Biochemist: The target is a probable chorismate pyruvate-lyase from Vibrio: MTSPIRTFQQALRDINWQSPSHFQFPDSNAKHWLLEEESLSHRLSQSCSDFSVELFTSNKVQAEMLSSKEADILTREVCLLREVILRGDRHDWVYGRTLIPESSLLSHSHDFENQGELPLGVTVFRSQGAYRDALQVGVIEVEGQALLARRSRLWMNETPMLVAELFLPESPIYLKRNTINAL

The starting minibinder is: NKAEEKREELLDEAFEMVSKLFSMEEKFYANVSQLSDGKDGKKFAEDFQKKFQKAFKKFMELVKEIKKLEQ

Modelled complex:
Amino acid sequence: MTSPIRTFQQALRDINWQSPSHFQFPDSNAKHWLLEEESLSHRLSQSCSDFSVELFTSNKVQAEMLSSKEADILTREVCLLREVILRGDRHDWVYGRTLIPESSLLSHSHDFENQGELPLGVTVFRSQGAYRDALQVGVIEVEGQALLARRSRLWMNETPMLVAELFLPESPIYLKRNTINAL
Amino acid sequence: NKAEEKREELLDEAFEMVSKLFSMEEKFYANVSQLSDGKDGKKFAEDFQKKFQKAFKKFMELVKEIKKLEQ
């Protein structure tokens, strides 16, 4: 049987990415999660008592291993591929796939030297100049369930990376506000 | 060639260090939700910042070495 990671990889490869303006959001809660502009890890950690991340993949991939959709929005070069499962309260919530080009890693080391005393949290990748563009969203059937996903290009000191997240069935993105309030 | 082999080794180490920096951020979020504001939270943030800066400096040293091989 195929491992869960390969199923999630295939889902993100096959999904029809749409602009948010053309996407029919199933509800306001889903829209809120899909359009989150801050760190998704931070947002998820606020939604549970026990937040954890499992690292499944951390390796170099050659340029031809990127799909055409990935190469079109990022670059066609050697990248770090990082794949994780984000968990809240021991439930699998998000499959994350991040691609960091070699040029992004090498080009801006001097900008990182200017960080001095960092504010609380968020790492080299939330330094000054961070912003996100090319946000796309989608839905795809995985094992009989409609799962939501997003993808965007994250710029950190003018160096891009590509971040994609598939929201897994137990994610809070699928909870309805009225149900939460009734409990 | 020898220089290309060394470059690839350093690049692999740099990629590993970037992944470690991501993991440190993720662990930070795993722990921060359980802290109240005040002195304990400030101490936790200061300790995280020190560890992160140390790892970040190691990453920068790797990048500098890679750039030396390109000259």
């Amino acid at each position: 049987m195929t491992s869960p990671i390969r199923t999630f990889q295939q889902a993100l490869r096959d999904i029809n990415w749409q602009s948010p303006s053309h996407f029919q959001f199933p509800d306001s809660n889903a829209k809120h999660w899909l359009l989150e502009e801050e760190s998704l890890s931070h947002r998820l950690s606020q939604s549970c008592s026990d937040f954890s991340v499992e690292l499944f993949t951390s390796n170099k991939v050659q340029a031809e291993m990127l799909s055409s959709k990935e190469a079109d929005i990022l670059t066609r070069e050697v990248c770090l591929l990082r794949e994780v499962i984000l968990r809240g309260d021991r439930h699998d919530w998000v499959y994350g796939r991040t691609l960091i080009p070699e040029s992004s890693l090498l080009s801006h080391s001097h900008d990182f030297e200017n960080q001095g005393e960092l504010p609380l949290g968020v790492t080299v990748f939330r330094s000054q100049g961070a912003y996100r563009d090319a946000l796309q969203v989608g839905v795809i059937e995985v094992e009989g369930q409609a799962l939501l996903a997003r993808r965007s290009r994250l710029w950190m000191n003018e160096t891009p990376m590509l971040v994609a997240e598939l929201f897994l069935p137990e994610s809070p993105i699928y909870l309805k506000r009225n149900t939460i309030n009734a409990l | 060639n020898k220089a290309e082999e060394k470059r690839e080794e350093l690049l692999d180490e740099a990629f590993e260090m970037v992944s470690k920096l991501f993991s440190m951020e993720e662990k930070f979020y795993a722990n921060v939700s359980q802290l109240s504001d005040g002195k304990d939270g400030k101490k936790f943030a200061e300790d995280f910042q020190k560890k992160f800066q140390k790892a970040f400096k190691k990453f920068m040293e790797l990048v500098k070495e890679i750039k030396k091989l390109e000259q």

All structures and binding outcomes here are computed, not measured.

In the first round, do the binder replacements R7->Y, F15->K, A45->L and F52->L improve binding?

Structural biologist: No, predicted binding is far worse, with no reliable docking. The binder loses R7's salt bridge to target E102 and two aromatic rings: F15 on helix 1, against target L80 and L105, and F52 on helix 2, against target L118 and V124. Putting charged lysine on a greasy patch is probably costly.

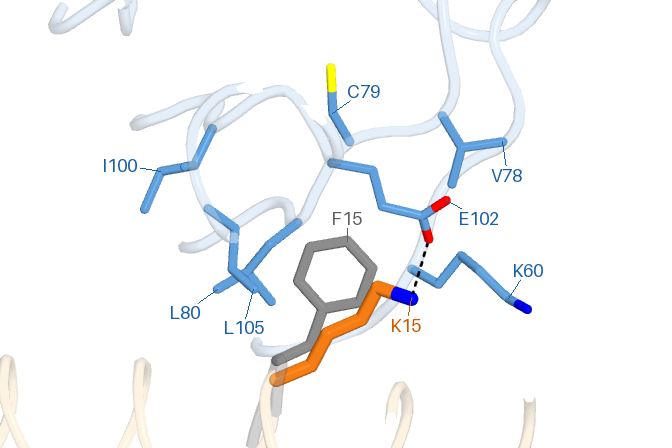
F15->K near target K60, L80 and L105, with the old side chain gray, the new one orange and target residues blue. The close-ups each come from a single predicted structure, whose polar contacts are dashed; only those that persist from model to model count as bonds in the text.

Biochemist: Any benefit from L11->V, E25->T, Q49->E and F56->Y?

Structural biologist: No predicted benefit or harm, so we keep the starting design. Binder V11 still meets target E102, and Y56 keeps its packing while adding a hydrogen bond to target H108. Binder T25 only grazes the target, and E49 loses the hydrogen bond to target L118's backbone. These changes may be minor or may cancel.

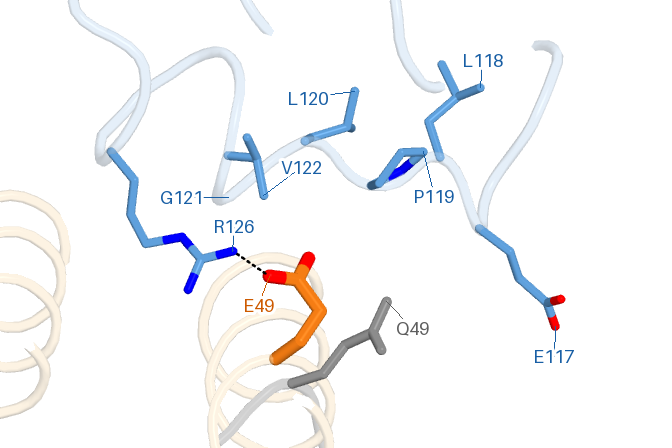
Q49->E beside target L118, P119 and L120.

Biochemist: Should I prioritize E26->F with I66->Y?

Structural biologist: No, predicted binding falls. Binder F26 reaches target V84 and L86 but gives up the salt bridge to target R82, while Y66 lies on target L106 as isoleucine did. Extra packing may not repay the lost charge pair.

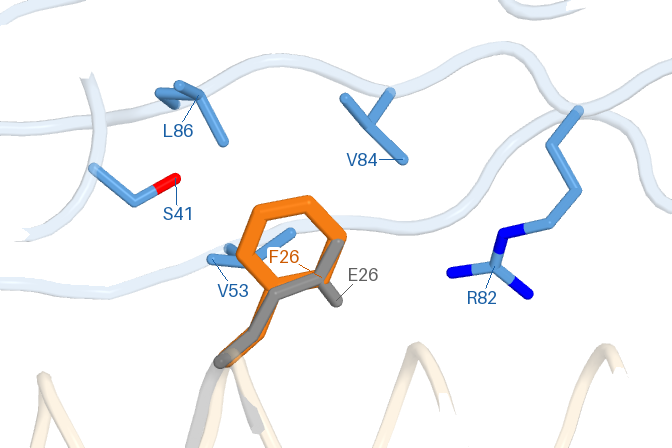
E26->F among target V53, R82, V84 and L86.

Biochemist: Are V18->I, F22->L, E25->K and I66->L expected to enhance or reduce affinity?

Structural biologist: They're expected to reduce it. Binder F22 spans target R82, I100, F125 and M161, whereas leucine reaches only R82. Binder I18 trades target L80, L105 and F125 for I100, K25 shifts onto target F125, and L66 changes little. The hydrophobic center looks less well filled.

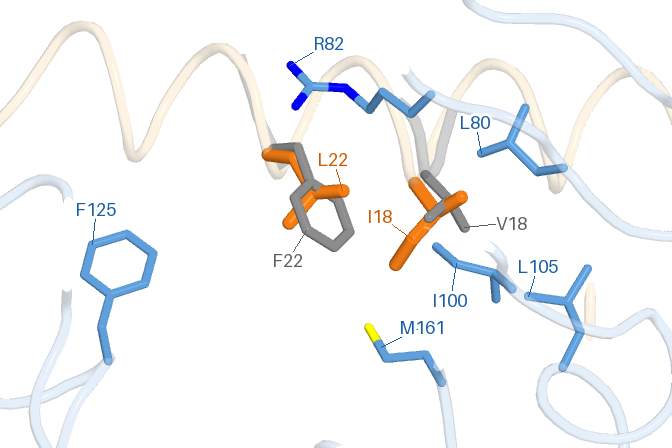
F22->L and V18->I facing target L80, R82, I100 and F125.

Biochemist: Do E25->L and Y29->W strengthen the binder's hold?

Structural biologist: No, modelled binding weakens. Both side chains move onto target F125, which binder F22 stops touching, and W29 loses tyrosine's contact with target F51. They may be displacing useful packing.

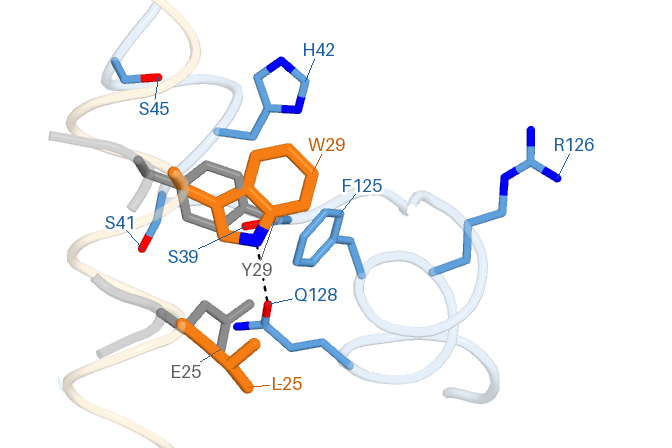
Y29->W and E25->L near target S41, H42 and F125.

Biochemist: Do A14->I, F15->H, V18->D and Q49->E improve binding?

Structural biologist: No, the prediction is far worse, and the binder has no dependable placement. Its A14, F15 and V18 normally cover target L105. Histidine and charged aspartate plausibly suit that nonpolar surface poorly, whereas E49 has already appeared in a neutral round.

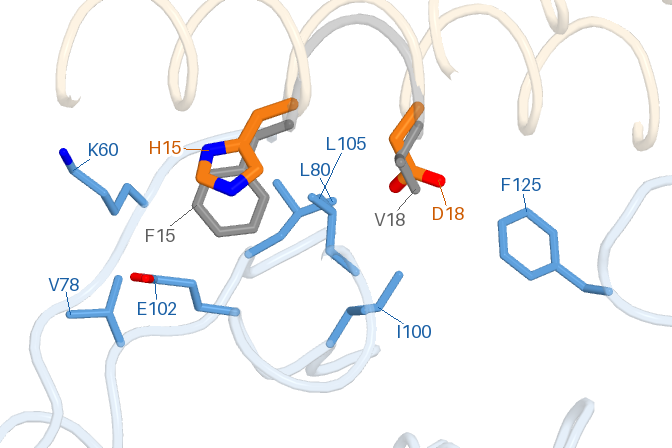
F15->H and V18->D, laid onto the earlier design's pose, near target L80, L105 and F125.

Biochemist: Any benefit from D12->P and L21->F?

Structural biologist: None, they're a predicted liability. Binder position 12 loses its salt bridge to target K60, and F21 doesn't maintain leucine's contact with target F125. Proline also lacks the backbone NH a helix needs, so it may distort helix 1.

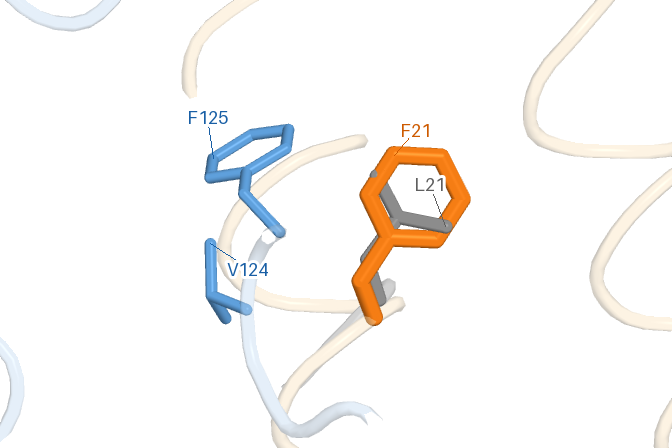
L21->F beside target V124 and F125.

Biochemist: Should I prioritize R7->M, A45->L, Q49->I and M60->F?

Structural biologist: No, computed binding drops. Binder F60 adds packing on target F112, but M7, L45 and I49 make no lasting contact. The salt bridges from binder R7 to target E102 and binder K64 to target E113 disappear, as does Q49's hydrogen bond. Polar links are traded for mostly unused hydrophobic surface, a plausible cost.

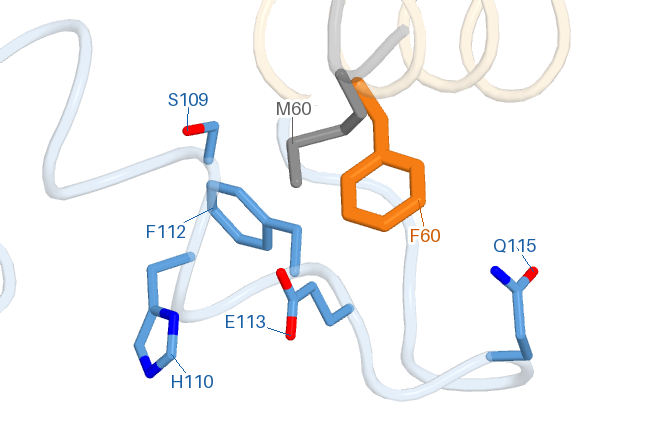
M60->F near target S109, F112 and E113.

Biochemist: What's the expected effect on affinity of F22->Y, E26->F, Y29->H and F48->Q?

Structural biologist: A large reduction, with no trustworthy complex to inspect. Binder F48 hardly meets the target, but the other replacements alter a stretch of helix 1 that holds target R82, F51 and H42. I can't separate their effects.

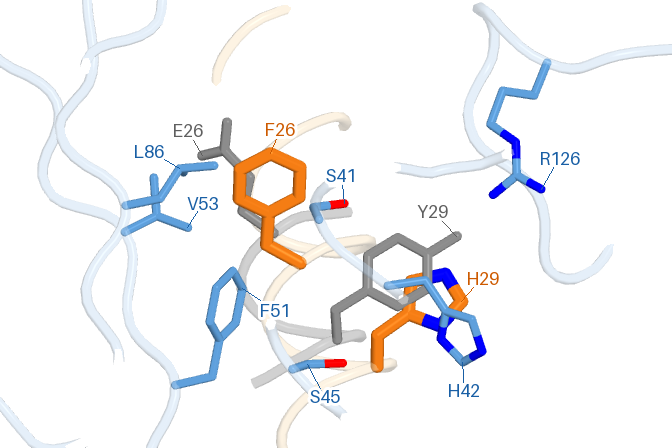
Y29->H and E26->F near target H42, F51 and V53.

Biochemist: Do E26->Q and A30->W strengthen the hold?

Structural biologist: No, predicted binding is much weaker. Binder Q26 keeps a hydrogen bond to target R82, without the charge pairing. Bulky W30 spreads over target S45, D50 and F51, while binder Y29 loses F51, which suggests crowding where alanine fitted.

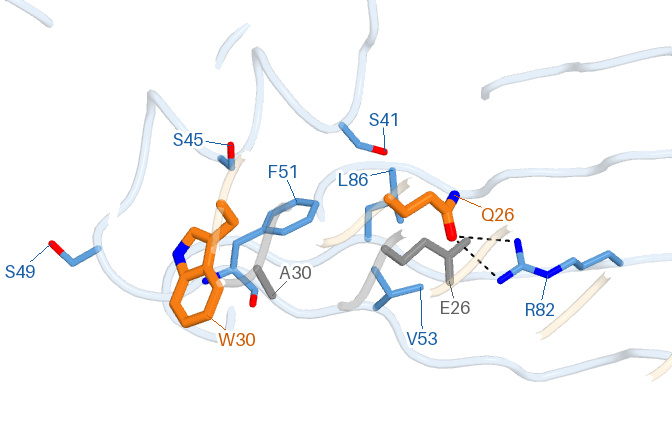
E26->Q and A30->W near target S45, F51 and R82.

Biochemist: Do Q34->K and F59->L improve binding?

Structural biologist: Yes, predicted binding improves, and this becomes the best design so far. Binder Q34 only brushes target S49, but lysine forms a salt bridge with target D50. On helix 2, L59 keeps the contact with target L105, and binder V63 joins it. Either the charge pair or the repacking could be responsible.

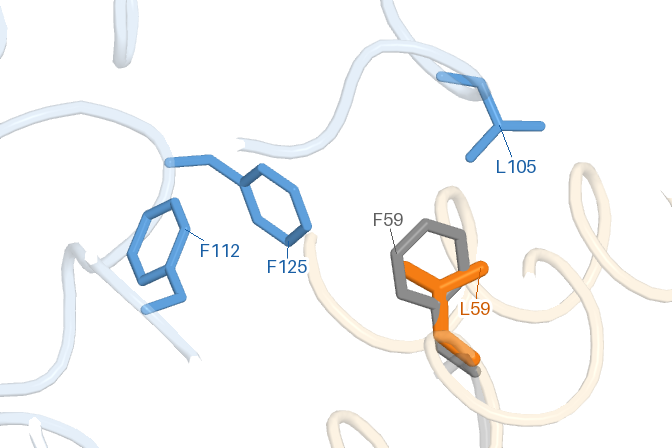
F59->L near target L105, F112 and F125.

Biochemist: Building on that, any benefit from R7->Y, A14->P, F52->A and L59->D?

Structural biologist: None. Predicted binding falls sharply, with no convincing docked arrangement. Binder R7's salt bridge is removed, proline interrupts helix 1, alanine strips away the ring on target V124, and aspartate puts charge where leucine met target L105. Any could contribute.

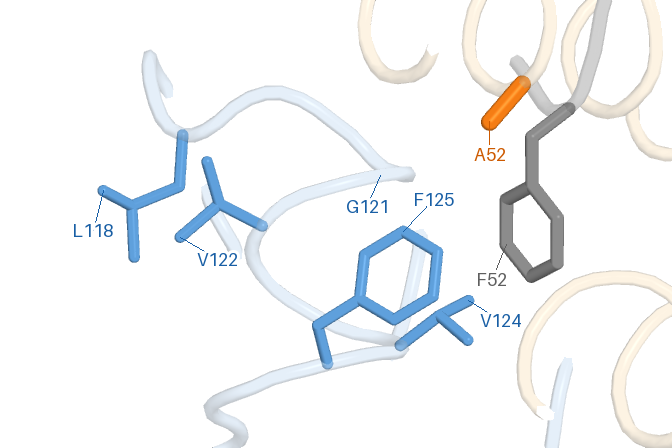
F52->A beside target L118, V124 and F125.

Biochemist: Should I prioritize L11->I and Y29->R?

Structural biologist: No, modelled binding declines. Binder I11 keeps target E102 but loses K60. Binder Y29 rests on target S41, H42, F51 and T123, whereas arginine only skims that area, perhaps because a flexible charged chain substitutes poorly for a broad ring.

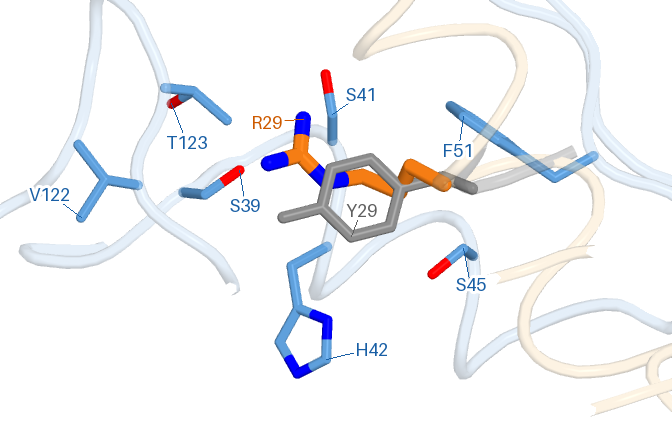
Y29->R near target S39, H42 and F51.

Biochemist: Are L11->F and Y29->H expected to enhance or reduce affinity?

Structural biologist: They're expected to reduce it greatly. Binder F11 leaves target K60 and reaches L105 and L106. Binder H29 hydrogen-bonds to target H42 but loses F51 and T123. Those shifts don't readily explain so large a drop.

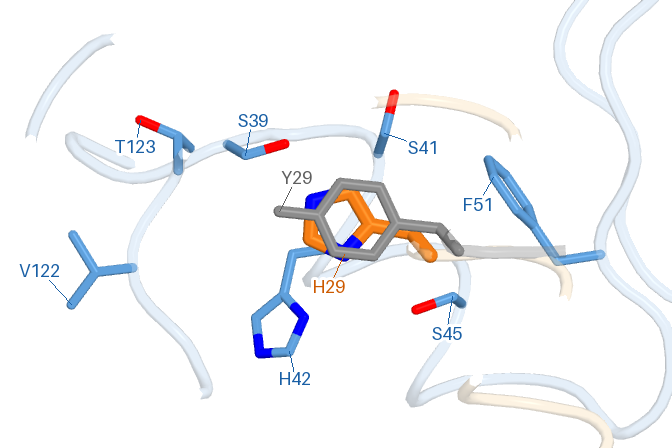
Y29->H near target S41, H42 and F51.

Biochemist: Do E8->R, A30->S, S33->H and Q53->E strengthen the hold?

Structural biologist: No, predicted binding weakens. Binder R8 loses the salt bridge to target K60, and E53 leaves target E117 and L118, both consistent with like charges repelling. Binder S30 hydrogen-bonds to target F51's backbone, but H33 finds no stable partner and K34 loses target D50.

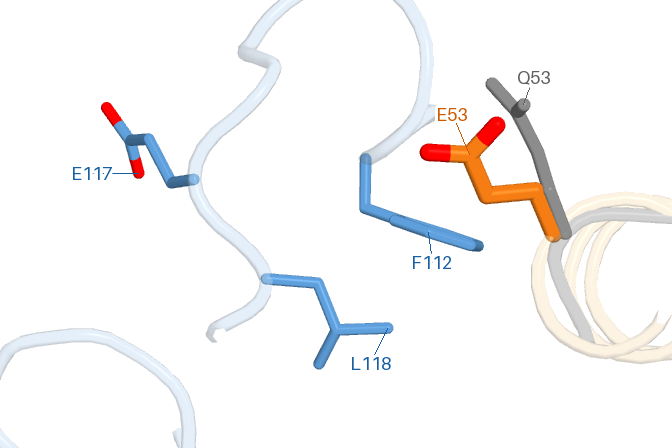
Q53->E near target F112, E117 and L118.

Biochemist: Do D12->T, F22->M, A30->G and F52->Y improve binding?

Structural biologist: Yes, in the predictions, making this the best design so far. Binder Y52 keeps its ring on target V124, adds L118 and T123, and hydrogen-bonds to V124's backbone, a good use of a hydroxyl beside a loop. Flexible M22 retains target R82 and F125 while exchanging I100 and M161 for T98. Binder T12 holds target K60 by a hydrogen bond instead of a salt bridge, and G30 only grazes target F51. The gain belongs to the set, and comes despite binder K34 losing target D50.

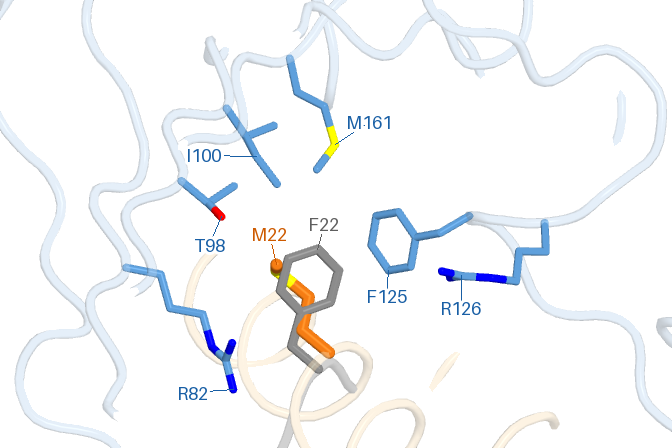
F22->M among target R82, T98 and F125.

Biochemist: Any benefit from A14->V, A45->D, Y52->F and K57->R on top of that?

Structural biologist: None, they're a large predicted liability. Without its hydroxyl, binder F52 loses the backbone hydrogen bond and slides to target G121 and V122. Binder V14 gains packing on target L105, D45 brushes target L118, and R57 makes no persistent contact. The hydroxyl may matter, but earlier designs manage with phenylalanine, so the other replacements may share the cost.

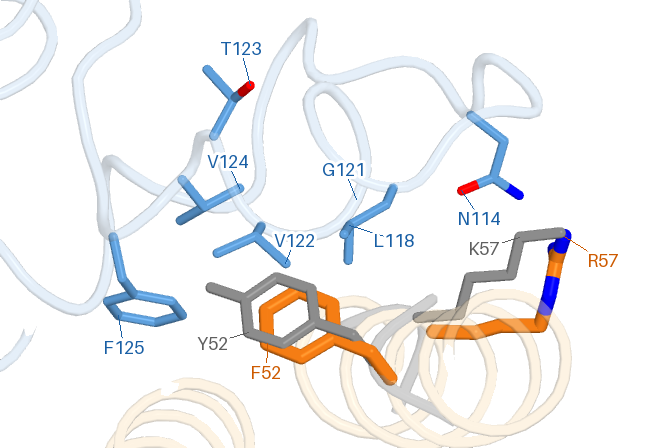
Y52->F and K57->R near target L118, G121, V122 and V124.

Biochemist: Which design is best overall?

Structural biologist: The one carrying D12->T, F22->M, A30->G, Q34->K, F52->Y and F59->L. It has a confidently modelled interface and is predicted to bind far better than the start: NKAEEKREELLTEAFEMVSKLMSMEEKFYGNVSKLSDGKDGKKFAEDFQKKYQKAFKKLMELVKEIKKLEQ

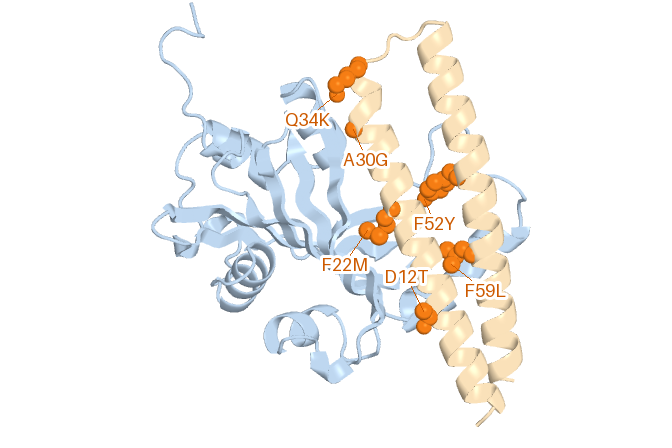
The final complex, with the target pale blue, the binder pale orange and side chains that differ from the start as orange spheres.

Biochemist: What does this target want from a binder?

Structural biologist: The predictions favor a hydrophobic center with matched polar partners, though every round combines replacements, so individual preferences are inferences. On helix 1, binder F15 and V18 cover target L80, and position 22 suits methionine or phenylalanine reaching target F125. Binder R7, E8 and E26 pair with target E102, K60 and R82, with S19 and S23 also hydrogen-bonding to R82. Tyrosine is favored at binder 29, against target H42, and glycine or alanine at 30. Binder K34 is retained, although its salt bridge doesn't persist.

On helix 2, the predictions favor an aromatic at 52, preferably tyrosine bonding to target V124's backbone, and another at 56 against target F112. Aliphatic side chains at binder 59, 63 and 66 cover target L105 and L106.

They disfavor charge at binder 15, 18 or 59, proline within helix 1, bulk at 30, losing the acid at 26, and like charges facing target K60 or E117. Larger hydrophobic side chains bring no predicted gain in rounds that also sacrifice salt bridges.